Biochemist: The target is a PF13711 domain protein from Selenomonas, possibly just one domain of it: MVKSLPTWGELFGYRLFFWSNENDEPVHIHVCKGVPTPNATKIWIPPTGNPIVAHNHSGIPTKDLNRLLKGIAANKESIVYSWYQHFGRL

The starting design is an 87-residue helical minibinder: MSDKEIIKEIMKIVKKLSSDEKKEVYRKLMKIMIKLMRKNKEYSKDKEEIDESEKFYEKNVKDMDDETIEDFIEIILDFIFFLEENQ

In silico complex, binder last:
């Protein structure tokens, strides 16, 4: 039984985390302020490029989101490593 | 010339554009990105998420200052090149 969400860390007061589901999706991370909810913002992380917003259903303000995207890009190797470590592919 | 070098040269031109011209470039590049995602083997598996991404990028342009638009243009260009190579 999964007891906690895999959290990568925090940037600018936002939590960056993965849901516990196994999936066949492109690598991505979720972003929330406070408690994670099903509508947490989703960001794709392409292996060779900058992150791309899949959706912003939680309504993170554009200025904060731009800072988050820059922070995710700066940490992409750590985030991608954590994704694969969580899903057991490393 | 590498894709990264090409994008850097494009961004030199973009930075000289007026705010309205930057927004127009952004809109055109966003539509290209969305079209390519709909053709990509991995992203096209979830058409609703592509629609949500399109809605995000269309909705937010009017609230962006020039620096933010420039950042998004560069990100979109990088993704376009990735999608073209992995189509």
């Amino acid at each position: 039984m999964v007891k906690s969400l895999p959290t990568w860390g925090e940037l600018f007061g936002y939590r960056l985390f993965f849901w516990s589901n196994e999936n066949d999706e492109p690598v991505h991370i979720h972003v929330c302020k406070g408690v994670p909810t099903p509508n947490a913002t989703k960001i794709w992380i392409p292996p060779t490029g900058n992150p791309i917003v899949a959706h912003n259903h939680s309504g993170i303000p554009t200025k904060d989101l731009n800072r988050l995207l820059k922070g995710i890009a700066a940490n992409k190797e750590s985030i991608v490593y954590s994704w694969y470590q969580h899903f057991g592919r490393l | 010339m590498s894709d990264k070098e090409i994008i850097k040269e494009i961004m030199k031109i973009v930075k000289k554009l007026s705010s309205d011209e930057k927004k127009e470039v952004y809109r055109k590049l966003m539509k290209i990105m969305i079209k390519l995602m709909r053709k990509n083997k991995e992203y096209s598996k979830d058409k609703e998420e592509i629609d949500e991404s399109e809605k995000f990028y269309e909705k937010n342009v009017k609230d962006m200052d020039d620096e933010t638009i420039e950042d998004f243009i560069e990100i979109i260009l990088d993704f376009i090149f990735f999608l073209e190579e992995n189509q």

Where do they meet?

Structural biologist: Binder helix 3 lies along target strand residues K42, W44, V53 and A54 and reaches H57. Helix 4 covers the target's P46–N50 loop, I52, and a helix bearing N66, L69 and K70. A binder loop sits by target P26. All structures and binding effects here are computed, with no experimental test behind them.

Biochemist: What does F82V do to the binder?

Structural biologist: It is predicted to weaken binding. F82, on helix 4, rests against target P46 and P47, whereas valine touches only T48. Proline rings pair well with an aromatic face, which a short, branched side chain probably cannot replace. We keep the starting design.

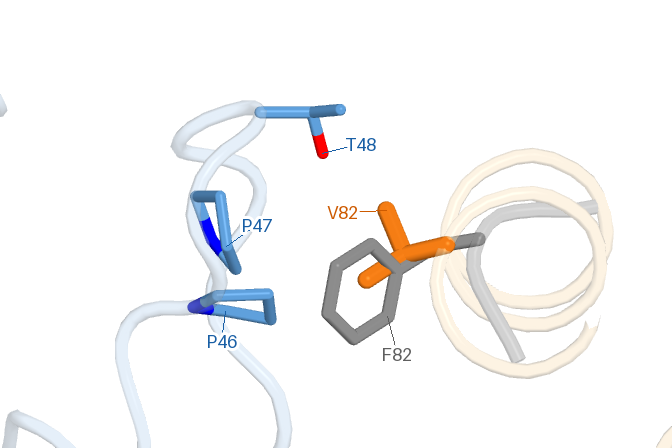
F82V near target P46, P47 and T48, with the old side chain gray, the new one orange and target residues blue. Each close-up shows one of several predicted models, with close polar atoms joined by dashes; the description keeps to bonds found in a majority of the models.

Biochemist: And M37Y/Y43F/Y57V?

Structural biologist: That mutant ranks far lower, with no reliable placement on the target. Originally, binder M37 and Y43 both contact target W44, Y43 also meets P26, and Y57 hydrogen-bonds to the target's V53 backbone. Valine cannot make that bond, but any of the mutations could be responsible.

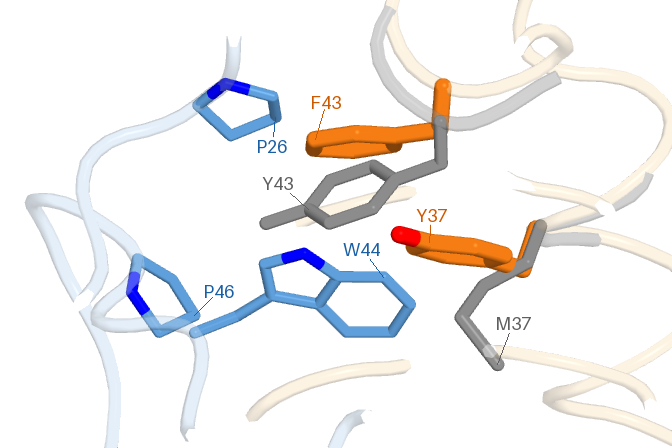
Y43F and M37Y overlaid on the earlier pose, by target P26, W44 and P46.

Biochemist: What about Y43W/Y57L/D78N?

Structural biologist: The modelled interaction gets much weaker, and the binding position is uncertain. Tryptophan adds bulk beside target P26 and W44, leucine removes binder Y57's hydroxyl, and asparagine neutralizes a side chain next to target G49 and N50. Their effects cannot be separated.

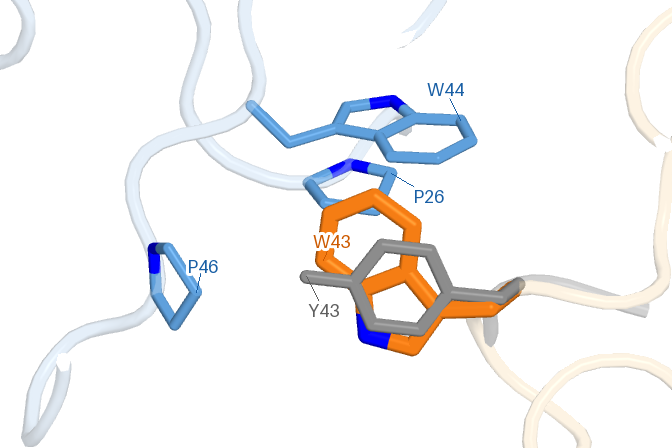
Y43W superimposed on the earlier pose, near target P26, W44 and P46.

Biochemist: How does E49Y/E67Q fare?

Structural biologist: It is a far poorer predicted binder, without a convincing docked structure. Binder E49 forms a salt bridge with target K42, despite lying near the like-charged E25, while binder E67 has no lasting contact. Losing the bridge is the likelier cause, though that is an inference.

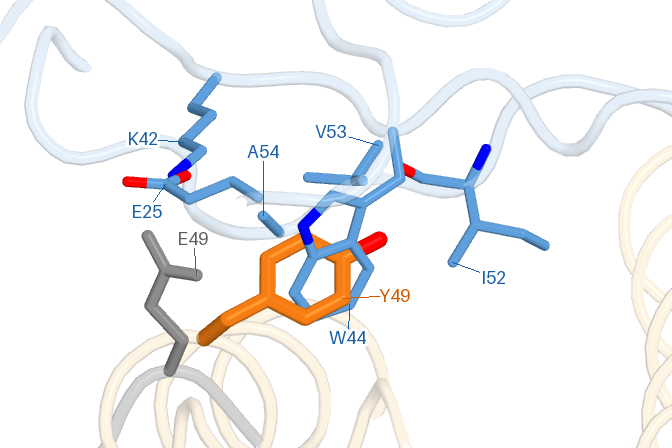
E49Y placed on the earlier pose, among target E25, K42, W44 and I52–A54.

Biochemist: Take Y43W/E49T/E52A.

Structural biologist: This ranks far lower and finds no dependable fit. Threonine cannot form the salt bridge to target K42, alanine cannot keep binder E52's hydrogen bond to target H57, and position 43 grows bulkier. The starting design remains the best so far.

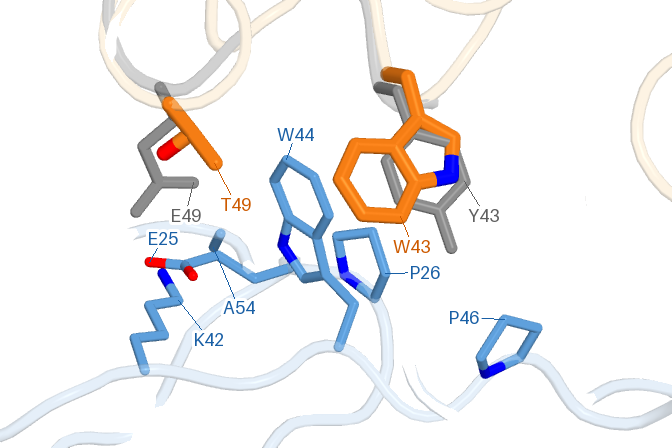
E49T and Y43W overlaid on the earlier pose, near target E25, P26, K42 and W44.

Biochemist: What happens with S53T/D71N/I76M?

Structural biologist: Together they are predicted to strengthen binding greatly. Binder S53 touched target W44 and A54 and bonded to the backbone at V53 and A54; T53 hydrogen-bonds to the A54 backbone. Binder D71 had a hydrogen bond to target N66 and a salt bridge to K70, but N71 only grazes them. Neither residue at 76 has a consistent contact.

Elsewhere, binder E42 gains target P26, K45 bonds to the target's D24 backbone, and I75 reaches target I52. Binder M37 and E49 leave W44, and D78 loses its bond to the target's N50 backbone. These trades don't clearly explain the gain or single out a mutation. All three carry forward in the best design so far.

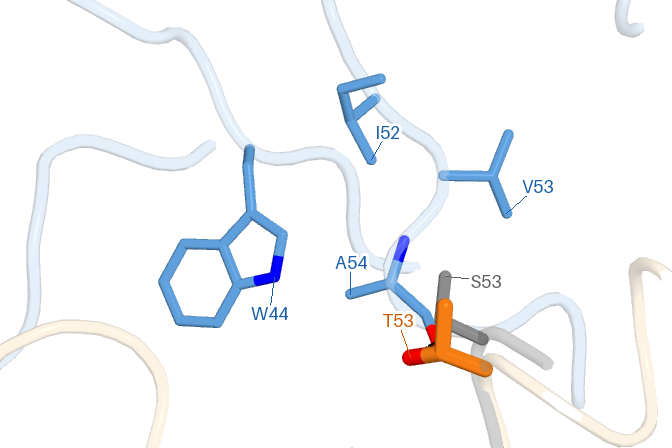
S53T beside target W44, I52, V53 and A54.

Biochemist: On that background, what about E49Y/T68S/F79W?

Structural biologist: It is expected to be a much weaker binder, and its placement is unresolved. The salt bridge to target K42 again becomes impossible. Binder T68 only brushed target T62 and N66, but F79 lies against target P46 and I52, where tryptophan may be too large.

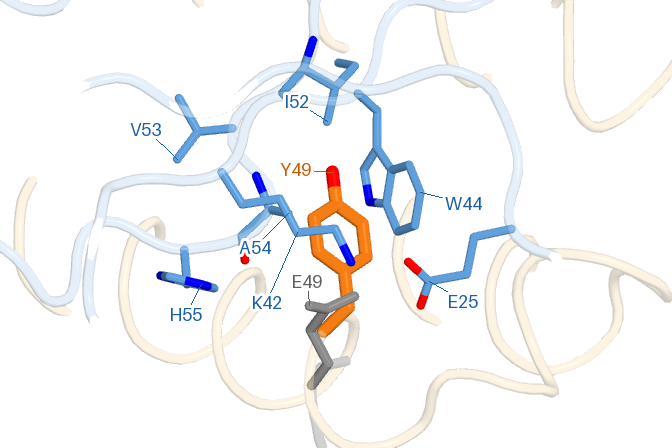
E49Y superimposed on the earlier pose, near target E25, K42, W44 and I52–H55.

Biochemist: And K4H?

Structural biologist: Predicted binding is essentially unchanged. Neither side chain at this helix 1 position engages the target steadily. Binder M33 and Y57 pick up contacts with target I52, without evident benefit, so K4 stays.

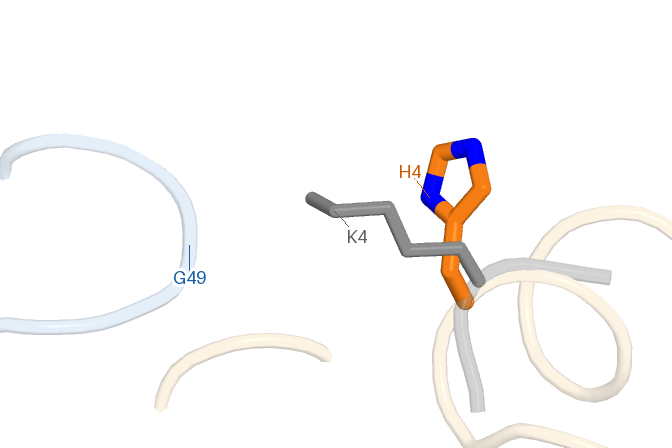
K4H shown with target G49.

Biochemist: What does D78M/F79W do?

Structural biologist: The modelled interaction becomes far weaker, leaving no trustworthy arrangement of the pair. Binder D78 hydrogen-bonds to target N50, a polar role that suits methionine poorly, and tryptophan again enlarges the ring against P46 and I52. Either could matter.

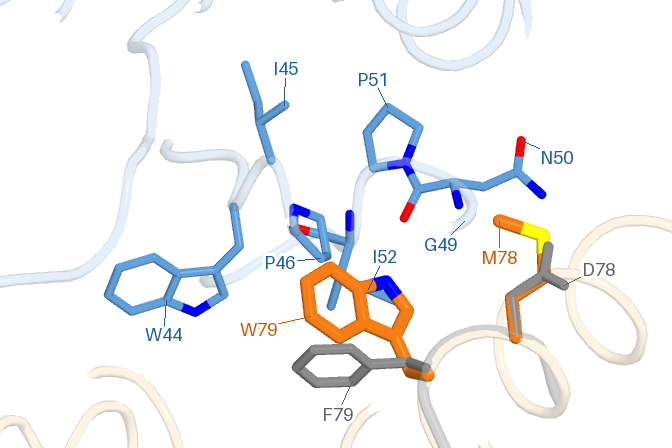
F79W and D78M overlaid on the earlier pose, by target W44–P46 and G49–I52.

Biochemist: How about E52D/D78E?

Structural biologist: This mutant ranks higher and becomes the best design so far. The shorter binder D52 still touches and hydrogen-bonds to target H57. The longer E78 keeps its contact with target G49 and its bond to N50, while adding packing against N50 and a bond to its backbone. Binder M33 also gains target I52, and K45 bonds to the target's N23 backbone. Glutamate's extra reach plausibly helps, but neither mutation appears alone.

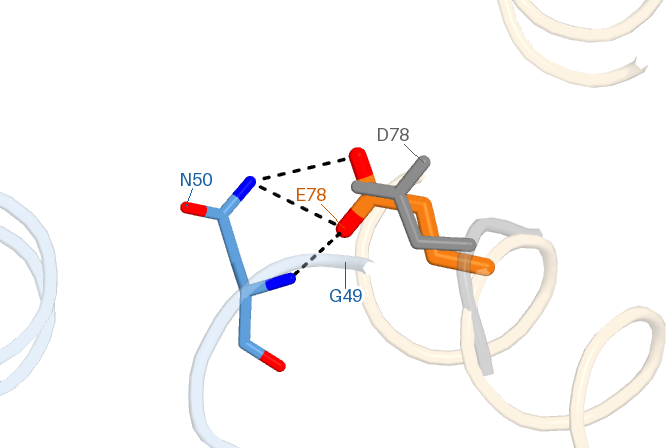
D78E next to target G49 and N50.

Biochemist: What about E84K?

Structural biologist: It ranks about the same. This helix 4 position has no sustained target contact with either charge, which probably explains why the reversal is tolerated. E84 is retained.

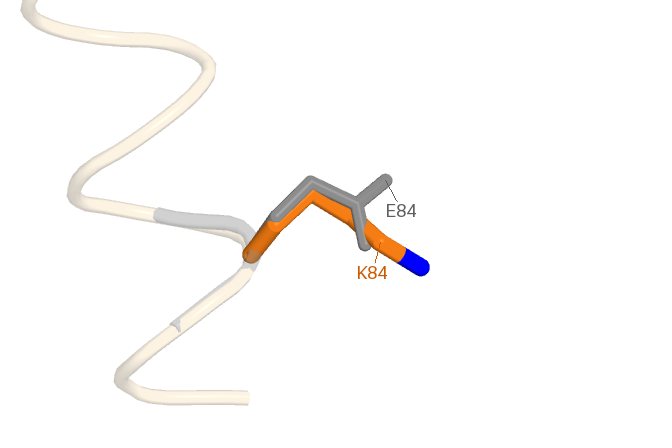
E84K, with no target residue close enough to draw.

Biochemist: And K45H/D52K/F56H?

Structural biologist: These are predicted to weaken binding sharply, with no well-defined complex. Binder K45 bonded to the backbone of target N23 and D24, D52 to target H57, and F56 nestled against target V53, N56 and L65. The mutations shorten the lysine, reverse the acid's charge and put a polar ring on a largely hydrophobic patch, so blame is hard to assign.

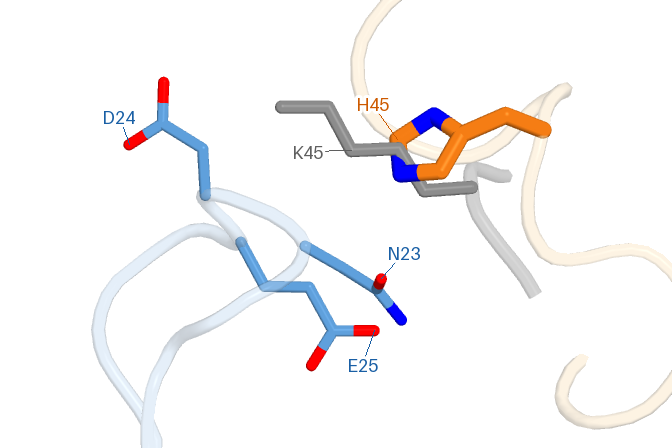
K45H placed on the earlier pose, beside target N23, D24 and E25.

Biochemist: How does M76S/F82Y compare?

Structural biologist: It is a much poorer predicted binder. Serine loses binder M76's faint contact with target I52, and Y82 keeps target P47 but loses P46. Binder M33, K45 and E49 also lose contacts with target I52, N23 and H55, respectively. The added hydroxyl may displace the ring, though the serine could contribute too.

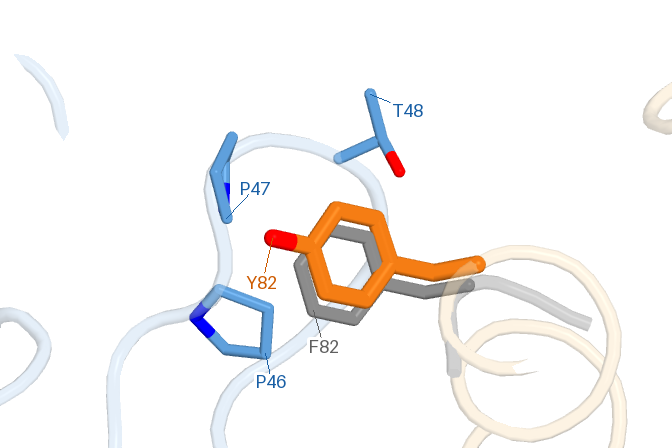
F82Y near target P46, P47 and T48.

Biochemist: What does T68I do?

Structural biologist: The modelled interaction gets stronger. Binder T68, on helix 4, only skimmed target T62 and N66; isoleucine sits against both and K63 as well. Even polar residues offer carbon surfaces, which the larger nonpolar side chain seems to cover better. This gain belongs to a single mutation, and it joins the best design so far.

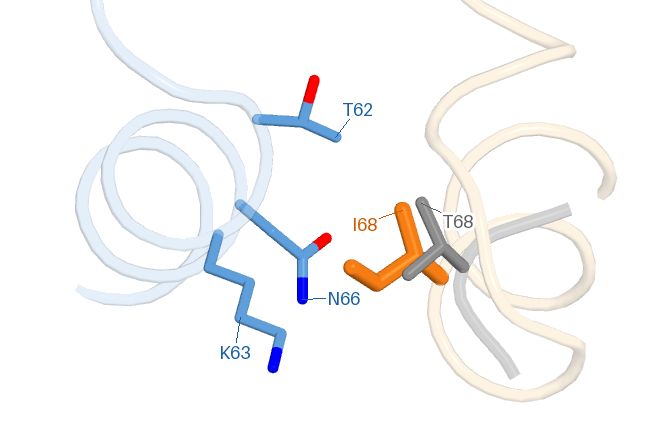
T68I against target T62, K63 and N66.

Biochemist: And M76E?

Structural biologist: It ranks lower. The light touch on target I52 disappears, along with packing between binder E49 and target H55, binder T53 and target A54, and binder I75 and target N50. A charge near this hydrophobic spot may unsettle how the helices sit.

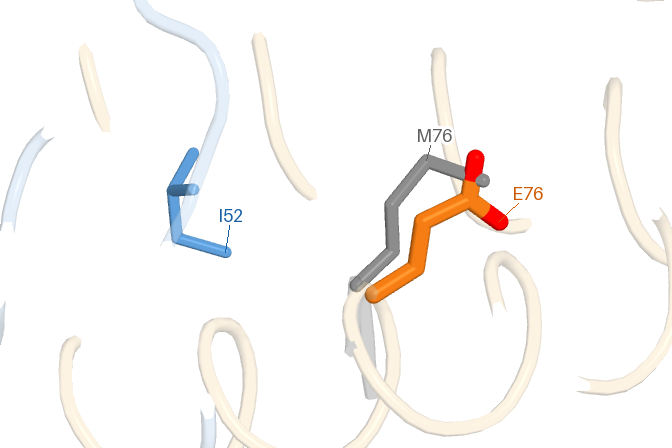
M76E near target I52.

Biochemist: What happens with F82R?

Structural biologist: It is expected to be a far weaker binder. Arginine keeps target P47 and hydrogen-bonds to T48, but gives up P46. Binder T53 and E78 also stop packing against target A54 and N50. Valine, tyrosine and arginine at 82 all lose P46, suggesting that covering both prolines matters more than a new hydrogen bond.

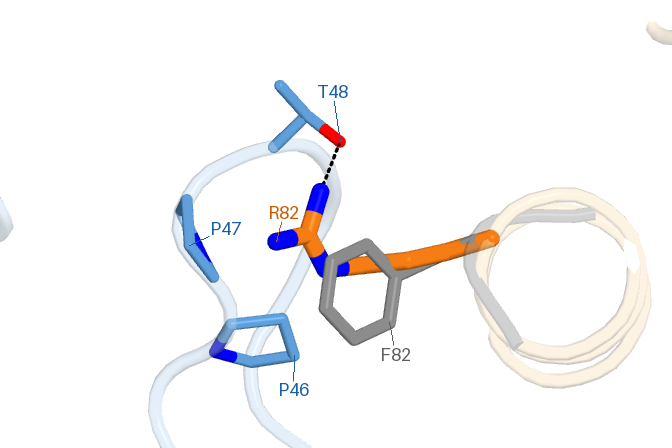
F82R beside target P46, P47 and T48.

Biochemist: What about E42A/M76I?

Structural biologist: Predicted binding hardly moves. Alanine in the binder loop still touches target P26, and isoleucine brushes target I52 as methionine did. The acid at 42 looks dispensable, and either hydrophobic residue seems acceptable at 76. Neither mutation is kept.

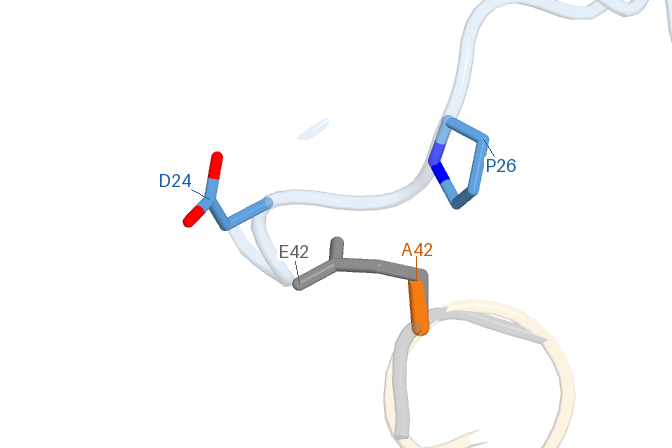
E42A near target D24 and P26.

Biochemist: How does E42Q/F72Y/E78F fare?

Structural biologist: It ranks far lower and has no credible binding position. Phenylalanine cannot make binder E78's side-chain hydrogen bonds to target N50, and tyrosine brings a hydroxyl to where F72 meets the hydrophobic target L69. Both are likelier causes than E42Q, given that position 42 tolerates alanine.

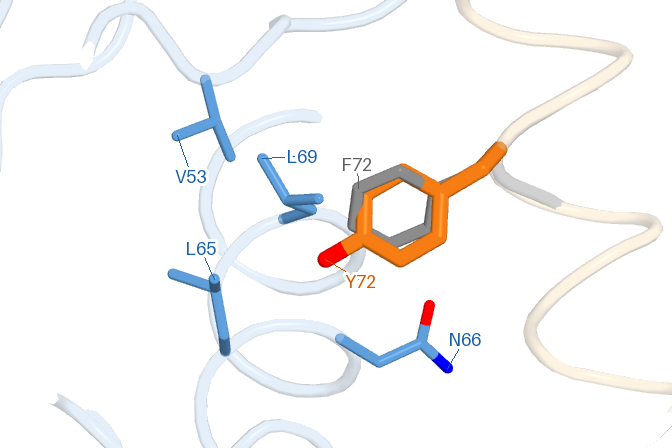
F72Y overlaid on the earlier pose, near target V53, L65, N66 and L69.

Biochemist: And D52H/F72M/I75F?

Structural biologist: The modelled interaction gets much weaker. Binder H52 still bonds to target H57, and M72 still meets target L69. F75 keeps target N50 and adds P51, L69 and A73, but loses I52. Binder Y57 gains target I52, while K45 loses its bond to the D24 backbone. The contacts don't readily explain so large a drop; touching more residues need not mean fitting better.

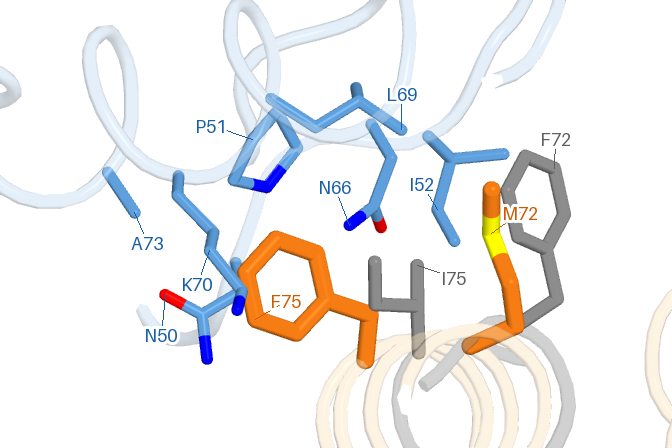
I75F and F72M among target N50–I52, N66, L69, K70 and A73.

Biochemist: Which design is best overall?

Structural biologist: The one carrying E52D/S53T/T68I/D71N/I76M/D78E, which ranks far above the start and has a confidently predicted interface: MSDKEIIKEIMKIVKKLSSDEKKEVYRKLMKIMIKLMRKNKEYSKDKEEIDDTEKFYEKNVKDMDDEIIENFIEIMLEFIFFLEENQ

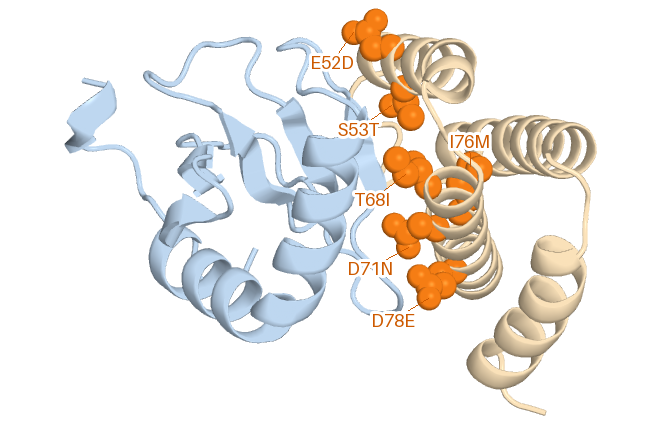
The final complex, with the target pale blue, the binder pale orange and side chains that differ from the start as orange spheres.

Biochemist: So what does this target want from a binder?

Structural biologist: The predictions favor a hydrophobic face on helix 4, edged by polar contacts. The clearest evidence is for phenylalanine at binder 82, across target P46 and P47, and isoleucine at 68, against target T62, K63 and N66. Position 76 seems to prefer methionine or isoleucine.

Other preferences rest on combined mutations and are less certain. For packing, they favor binder F79 and I75 at target I52, F72 at L69, F56 at V53 and L65, and Y43 at P26 and W44. For polar contacts, they favor binder E49 paired with target K42, K45 with D24, D52 with H57, and E78 with N50, plus T53 and Y57 bonding to the target strand's backbone. In the final model, binder N60 and N71 also hydrogen-bond to target T62 and N66.

The predictions argue against uncovering target P46, putting an acid at binder 76, removing the acid at 49, or adding bulk at 43, 75 or 79, although those last changes never appear alone.